Binder recognition of a putative riboflavin/cytosine deaminase

The target is a putative riboflavin/cytosine deaminase from Actinomycetes, possibly a single domain of it.

Target sequence: MTSAGSPSPGGPPPGPDRDRYWLARAVELGRRCPPSSTAYSVGALIVAADGTPLAEGYSRAEEPHDHAEEVALRRLAARLDASAAGGDPGGGVDSGGGGDPGVGVDPAGATVYSSLEPCSARASRPWTCTELILAAGIGRVVFAWREPSLFVDCDGAERLAAAGVEVVEIPALAADVRAVNSHLPLG

Starting minibinder sequence: VKTEYEKLLEEFRRYAEKNPKVRADYEYAKRIAEQLDDEAERAAYVSWYVDPARRADAGLPPIDR

This is the structural model for those sequences.
Amino acid sequence: MTSAGSPSPGGPPPGPDRDRYWLARAVELGRRCPPSSTAYSVGALIVAADGTPLAEGYSRAEEPHDHAEEVALRRLAARLDASAAGGDPGGGVDSGGGGDPGVGVDPAGATVYSSLEPCSARASRPWTCTELILAAGIGRVVFAWREPSLFVDCDGAERLAAAGVEVVEIPALAADVRAVNSHLPLG
Amino acid sequence: VKTEYEKLLEEFRRYAEKNPKVRADYEYAKRIAEQLDDEAERAAYVSWYVDPARRADAGLPPIDR
């Protein structure tokens, strides 16, 4: 038996715990990361305003230097392109962007859940995850742990907030992120 | 008798006195940990910042993203 309009028992709880629910699932995606003795294992999820999960990613998922958010955003873009290909792209032959573009996905209403604060400094690639999130038009970011500034000049949360993105930290989940990363020589 | 959280903050403060970047991390981690009501959660949160400070103080390389 399901409550009216709710998904199966595996769906998110109603009310204020929704961010905690999705962030916990993003943190657990870090367990899928290819093993590393030197790098954090990060998970990320992108969820629509209506609670529909849109894409997932995790560190090193497709290439050795992949960040979780980058993978999730890349998969979201591919999903939206595939949806547009079922009809014309948003300015094509069919009116209204062809068929239903991405089931009513509005990036401004979407949330990126990431176990770590999105990076704003990166040596491995020309675009940081903060820049990718901004370029995608994402309206909310939720994370569990901010990487120490000792090693990176990371101001991703500040840059996102300055651009109008709602940023939420749920530090109660930081211990779970650490548990996923227990294989690292942390001190 | 000091709690584990208090012991961790004292150690972290000593590293912060040596290094301005560790000081920034100390101030951030303390501020966020104070949002947590449970002492064990506070200790767990802060310890994850103290570990990298210990590594840096010992001349060890950082963990990668």

All structures and binding outcomes here are computer predictions, not measurements.

In the first trial, the binder bearing Asp25→Gln and Ala44→Glu is predicted to engage the target far less tightly than the running best, the starting design. Asp25, in the binder's second helix, hydrogen-bonds to the target's Ser149 side chain and the backbone of Ser149 and Leu150. Ala44, in the third helix, grazes the target's Ala175 and Arg178. The variant finds no reliable placement, and neither mutation can be blamed separately.

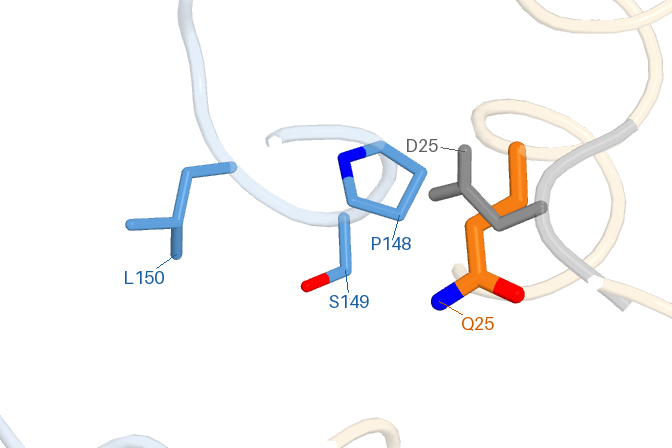
Asp25→Gln beside target Pro148, Ser149 and Leu150, with the old side chain gray, the new one orange and target residues blue. Only one of the repeated predictions is pictured each time, with dashes for its possible hydrogen bonds; the text follows the consensus of the predictions, so the two can differ.

For Tyr28→Phe, the computed result is much weaker binding. Tyr28, in the second helix, lies against the target's Arg146 and hydrogen-bonds to its Glu169. Phenylalanine lacks only the hydroxyl, yet the complex becomes uncertain, which suggests that this bond helps locate the helix.

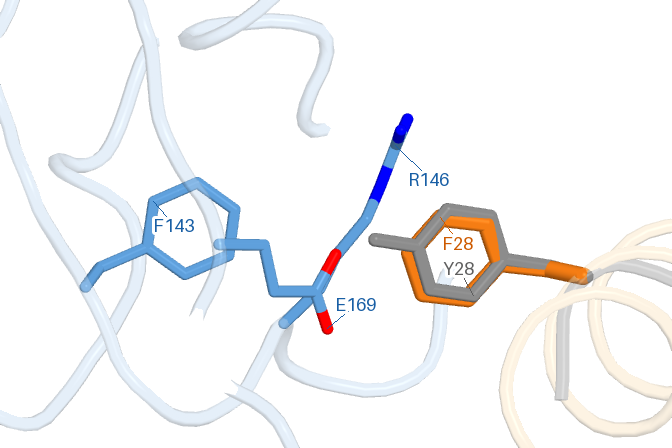
Tyr28→Phe on the earlier pose, with target Phe143, Arg146 and Glu169.

Taken together, Ala44→Gly and Ser47→Asn appear in the model to disfavor binding strongly, leaving no dependable pose. Ser47, in the third helix, hydrogen-bonds to the target's Arg178. Asparagine may disturb that geometry and glycine may loosen the helix, but their effects are not separated.

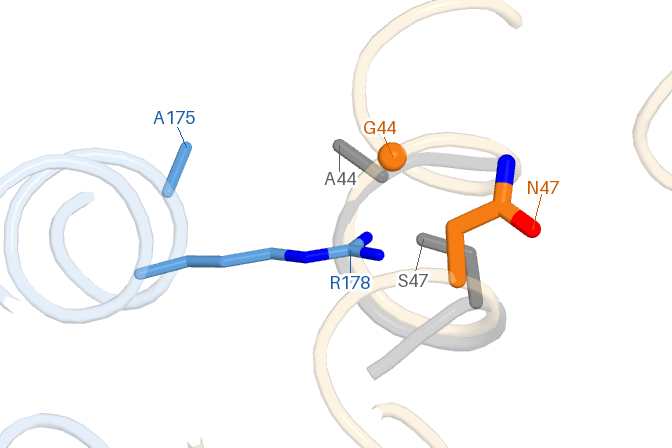
Ser47→Asn and Ala44→Gly on the earlier pose, with target Ala175 and Arg178.

The next trial pairs Lys21→Phe with Tyr49→Trp, and the prediction is greatly reduced binding. The binder's Lys21 touches the target's Leu150 and forms a salt bridge with its Asp153. Tyr49, in the third helix, rests on the target's Trp145 and Pro148 and hydrogen-bonds to the Arg146 backbone. No convincing complex emerges, perhaps because of the lost charge, the larger ring or both.

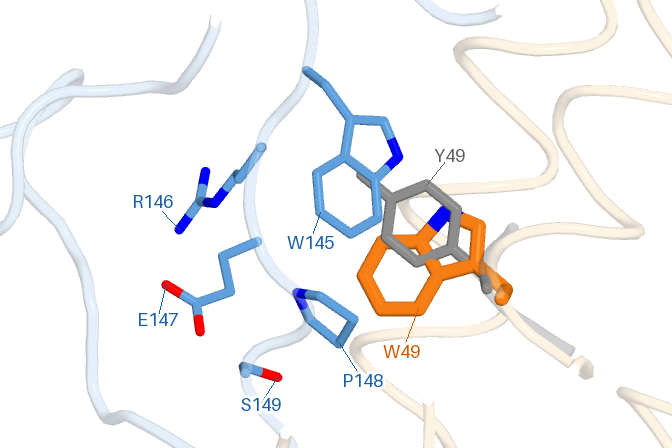
Tyr49→Trp on the earlier pose, with target Trp145 through Ser149.

The binder bearing Asp64→Thr is expected to hold the target far less tightly than the running best does. Asp64, in the binder's C-terminal tail, pairs backbone to backbone with the target's Thr38 and Tyr40 and touches Ala39. Threonine could make the same bonds, so the contacts do not explain why the pose becomes unreliable. Its branching may alter the tail's shape.

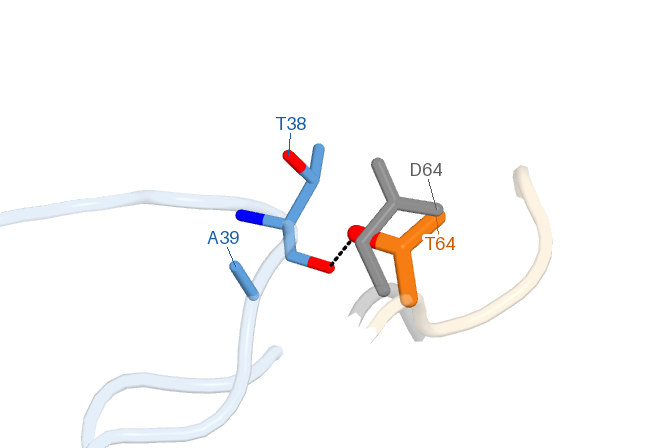
Asp64→Thr beside target Thr38 and Ala39.

Computed binding for Asp25→Glu is much weaker, with no trustworthy placement. The charge is retained, but the carboxylate sits one carbon farther out. The backbone NH groups of the target's Ser149 and Leu150 therefore seem to need aspartate's short reach, which also fits the result with glutamine.

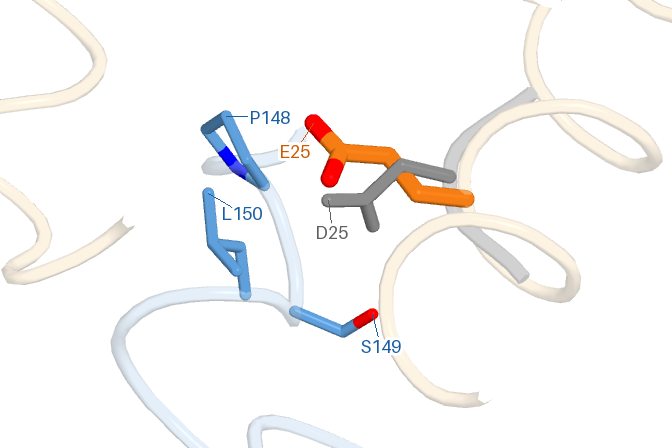
Asp25→Glu on the earlier pose, with target Pro148, Ser149 and Leu150.

On its own, Phe12→Leu appears to favor binding in the model, and it joins the running best. Neither side chain at this first-helix position makes lasting contact with the target. Elsewhere, the binder's Arg65 gains a salt bridge to the target's Glu69, while Ser47 trades its hydrogen bond to Arg178 for simple contact. The benefit is presumably indirect, perhaps through the fit of the binder's helices.

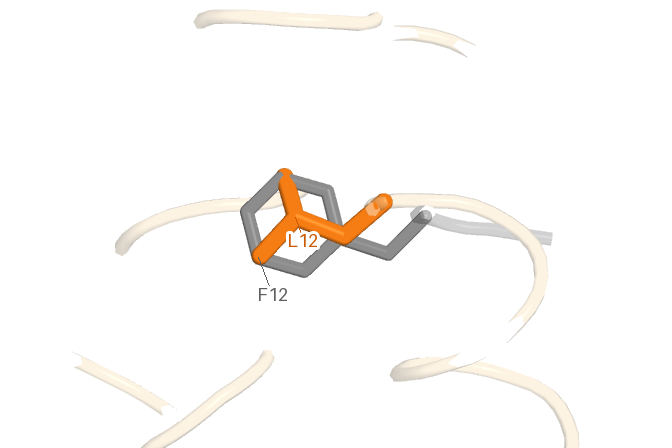
Phe12→Leu, with no target residue near enough to be drawn.

With Pro62→Phe and Arg65→Met, the prediction is reduced binding. In the tail, Phe62 keeps proline's contact with the target's Phe151 and adds Leu150. Arg65, however, reaches the target's His67 and Leu116, forms salt bridges with Glu69 and Glu147, and hydrogen-bonds to the Glu117 backbone, whereas Met65 only brushes Thr38 and Ala39. Vacating that polar pocket is a plausible cost, though neither mutation is tested alone.

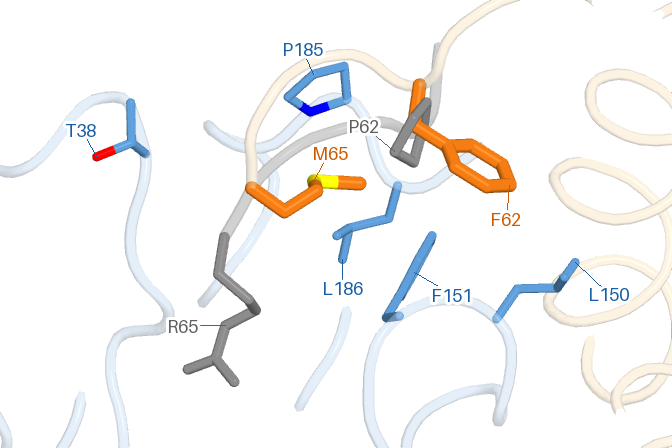
Arg65→Met and Pro62→Phe, with the old binder laid onto the new pose, near target Thr38, Leu150, Phe151, Pro185 and Leu186.

The binder bearing Asp25→Glu and Trp48→Pro is predicted to engage the target far less tightly than the running best, and its position is unresolved. Trp48, in the third helix, lies among the target's Tyr40, Trp145, Ala174, Val177 and Arg178. Proline would probably underfill this site and bend the helix, but Asp25→Glu is already damaging alone, so proline's share is unknown.

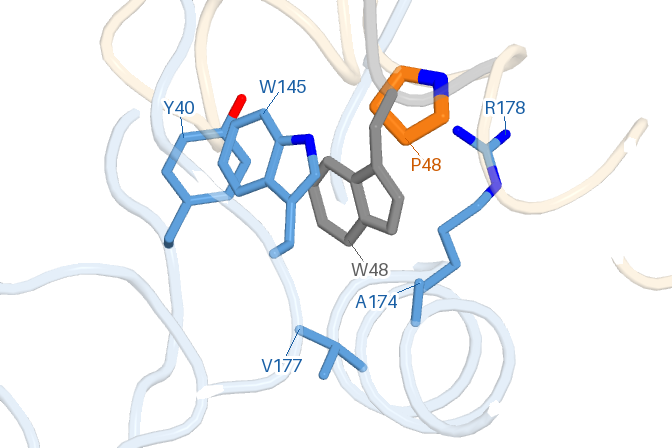
Trp48→Pro on the earlier pose, with target Tyr40, Trp145, Ala174, Val177 and Arg178.

For Val22→Ala, the calculation gives weaker binding. Val22, in the second helix, leans against the target's Leu150, which alanine scarcely reaches. The loss of nonpolar cover is a likely cause.

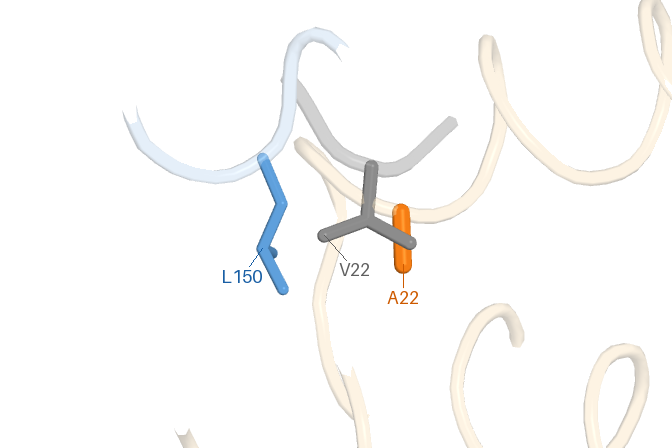
Val22→Ala beside target Leu150.

In combination, Lys21→Asp and Ile63→Ala are predicted to disfavor binding strongly. Asp21 still touches the target's Ser149 and Leu150, but the salt bridge to Asp153 is gone and a like charge may now repel it. In the tail, Ala63 keeps the target's Tyr40 but loses Ala39. Either change could contribute.

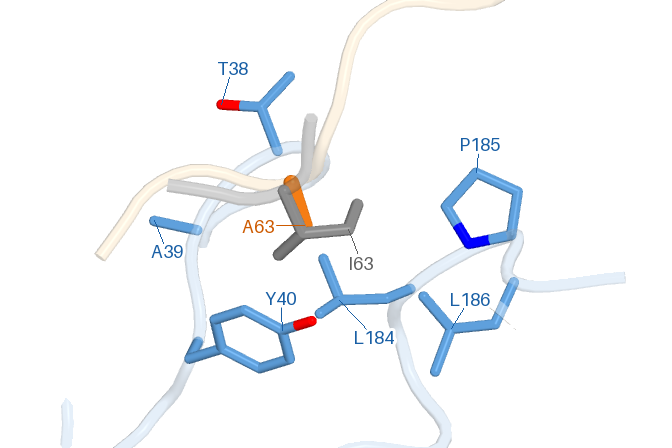
Ile63→Ala among target Thr38, Ala39, Tyr40, Leu184, Pro185 and Leu186.

For Trp48→Leu, the model predicts greatly enhanced binding, and the mutation is carried forward. Leucine gives up tryptophan's contact with the target's Tyr40 and its hydrogen bond to the Ala174 backbone, but keeps touching Trp145, Ala174, Val177 and Arg178. The binder's Ala44 now meets the target's Ala174, and its Tyr45 meets Trp145. A smaller, helix-friendly hydrophobic residue apparently lets the third helix seat more snugly.

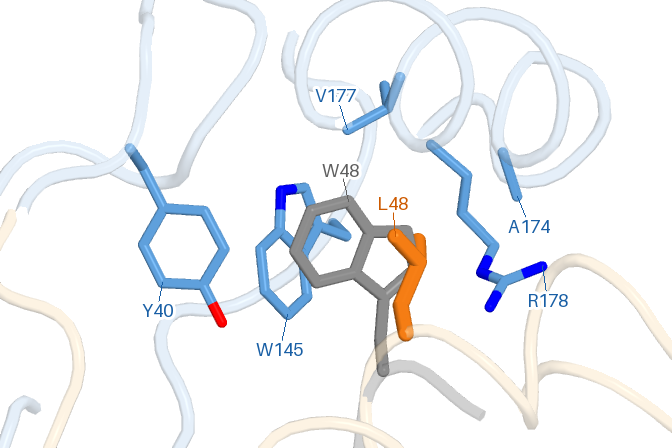
Trp48→Leu among target Tyr40, Trp145, Ala174, Val177 and Arg178.

The binder bearing Leu36→Ile is expected to engage the target about as tightly as the running best does, and leucine stays. In the loop between the second and third helices, isoleucine keeps contact with the target's Pro171 and loses Ala172. That second contact seems to matter little.

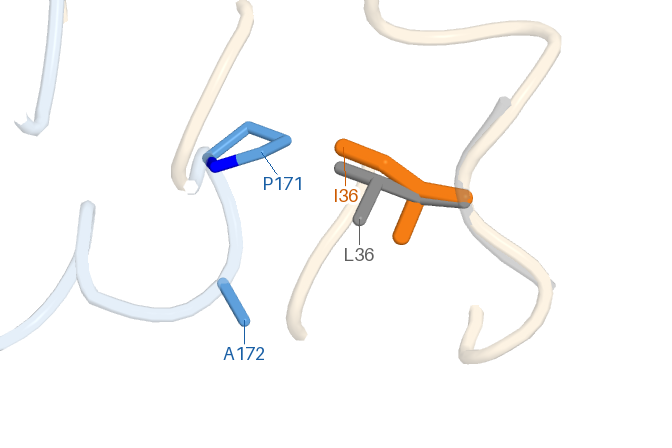
Leu36→Ile beside target Pro171 and Ala172.

The computed effect of Tyr49→Phe is weaker binding. The ring still touches the target's Trp145, but both the hydrogen bond to the Arg146 backbone and the contact with Pro148 disappear. The hydroxyl probably holds the ring in place against this target loop.

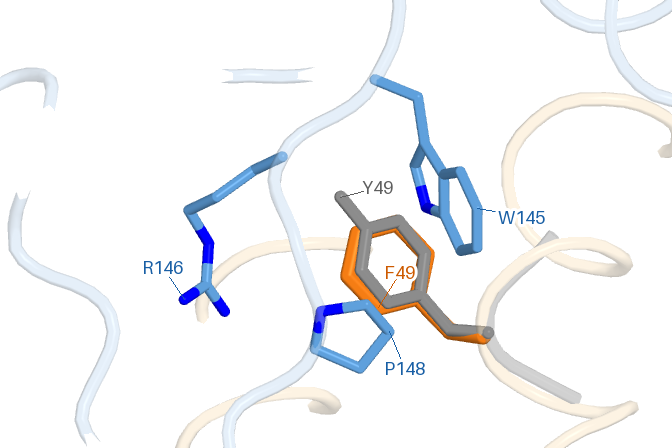
Tyr49→Phe beside target Trp145, Arg146 and Pro148.

Taken as a pair, Ala53→Val and Arg65→His appear to favor binding in the prediction, and both enter the running best. Position 53, in the third helix, only skims the target's Leu150 before and after. His65 gives up arginine's salt bridges but stays against the target's His67 and Leu116, adds Pro118 and Cys119, and hydrogen-bonds to Glu147. A compact polar ring may suit this pocket, although valine's contribution cannot be excluded.

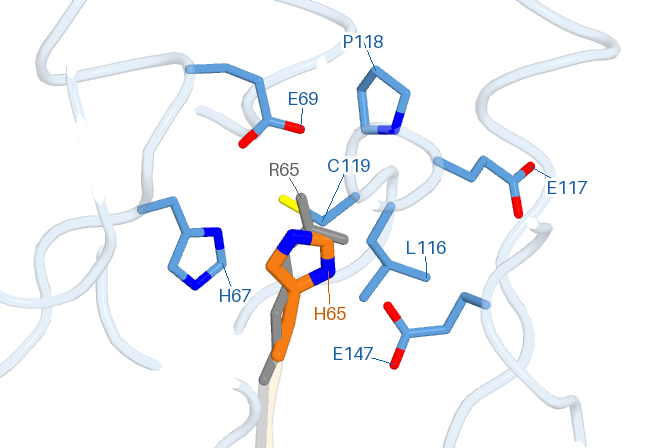
Arg65→His among target His67, Glu69, Leu116, Glu117, Pro118, Cys119 and Glu147.

The next trial makes Ile32→Val, which is predicted to do little to binding and is not retained. Both side chains, in the second helix, touch the target's Pro171, so the extra carbon seems dispensable. The salt bridge from the binder's Lys21 to the target's Asp153, absent in the running best, returns without evident benefit.

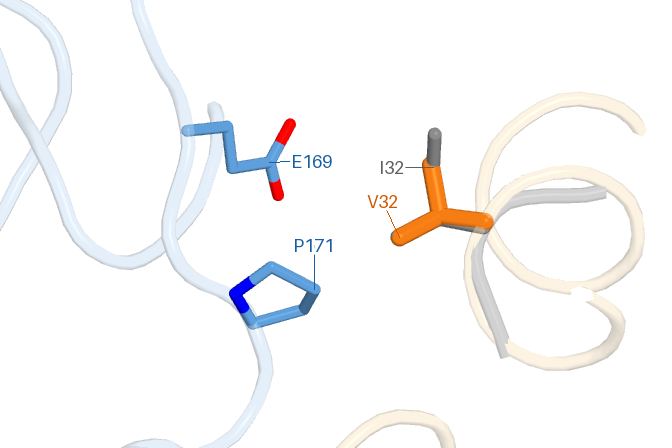
Ile32→Val beside target Glu169 and Pro171.

The binder bearing Asn19→Leu is modelled as engaging the target less tightly than the running best does. Asn19, in the loop before the second helix, lightly touches the target's Leu150, while leucine makes no lasting contact. The binder's Lys21 also leaves the target's Ser149 and Leu150, and its Pro52 leaves Phe151. Asparagine often caps the start of a helix, so its role may be structural.

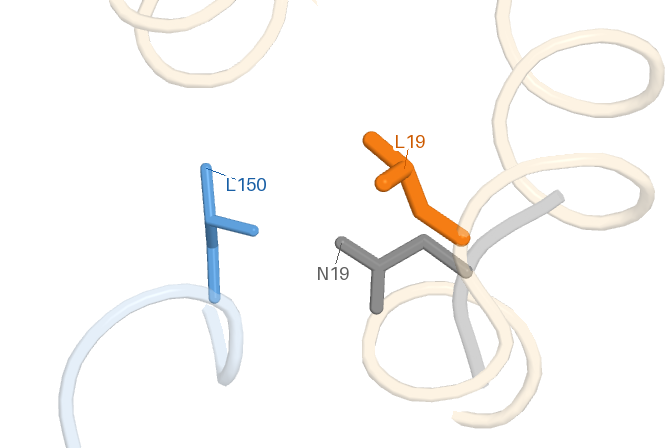
Asn19→Leu near target Leu150.

The best design overall carries Phe12→Leu, Trp48→Leu, Ala53→Val and Arg65→His. It is predicted to bind far more tightly than the starting design, with a confidently modelled interface.

Final sequence: VKTEYEKLLEELRRYAEKNPKVRADYEYAKRIAEQLDDEAERAAYVSLYVDPVRRADAGLPPIDH

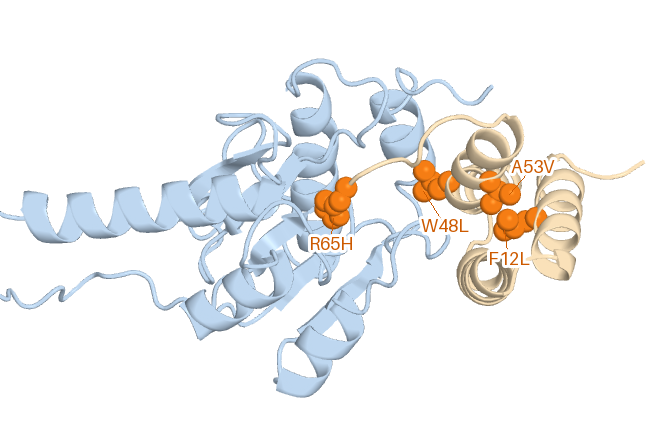
The final complex, with the target pale blue, the binder pale orange and the side chains that differ from the start as orange spheres.

The predictions favor a binder that makes precisely placed hydrogen bonds around a nonpolar center. They favor aspartate at binder position 25 for the target's Ser149 loop, and tyrosines at 28 and 49 for the target's Glu169 and Arg146 backbone. At binder position 48, leucine suits the site formed by the target's Trp145, Ala174, Val177 and Arg178 better than tryptophan does. In the tail, they favor keeping Asp64 alongside the target's Thr38 and Tyr40. Evidence from paired mutations also points, less firmly, to keeping Ile63 and to a polar residue such as histidine at 65, facing the target's His67 and Glu147.

Away from these anchors, the predictions prefer Leu12, Asn19 and Val22 in the binder, and tolerate similar aliphatic residues at 32 and 36. The changes to avoid are lengthening Asp25, removing the hydroxyl of Tyr28 or Tyr49, putting threonine at 64, shrinking Val22 and replacing Asn19 with leucine.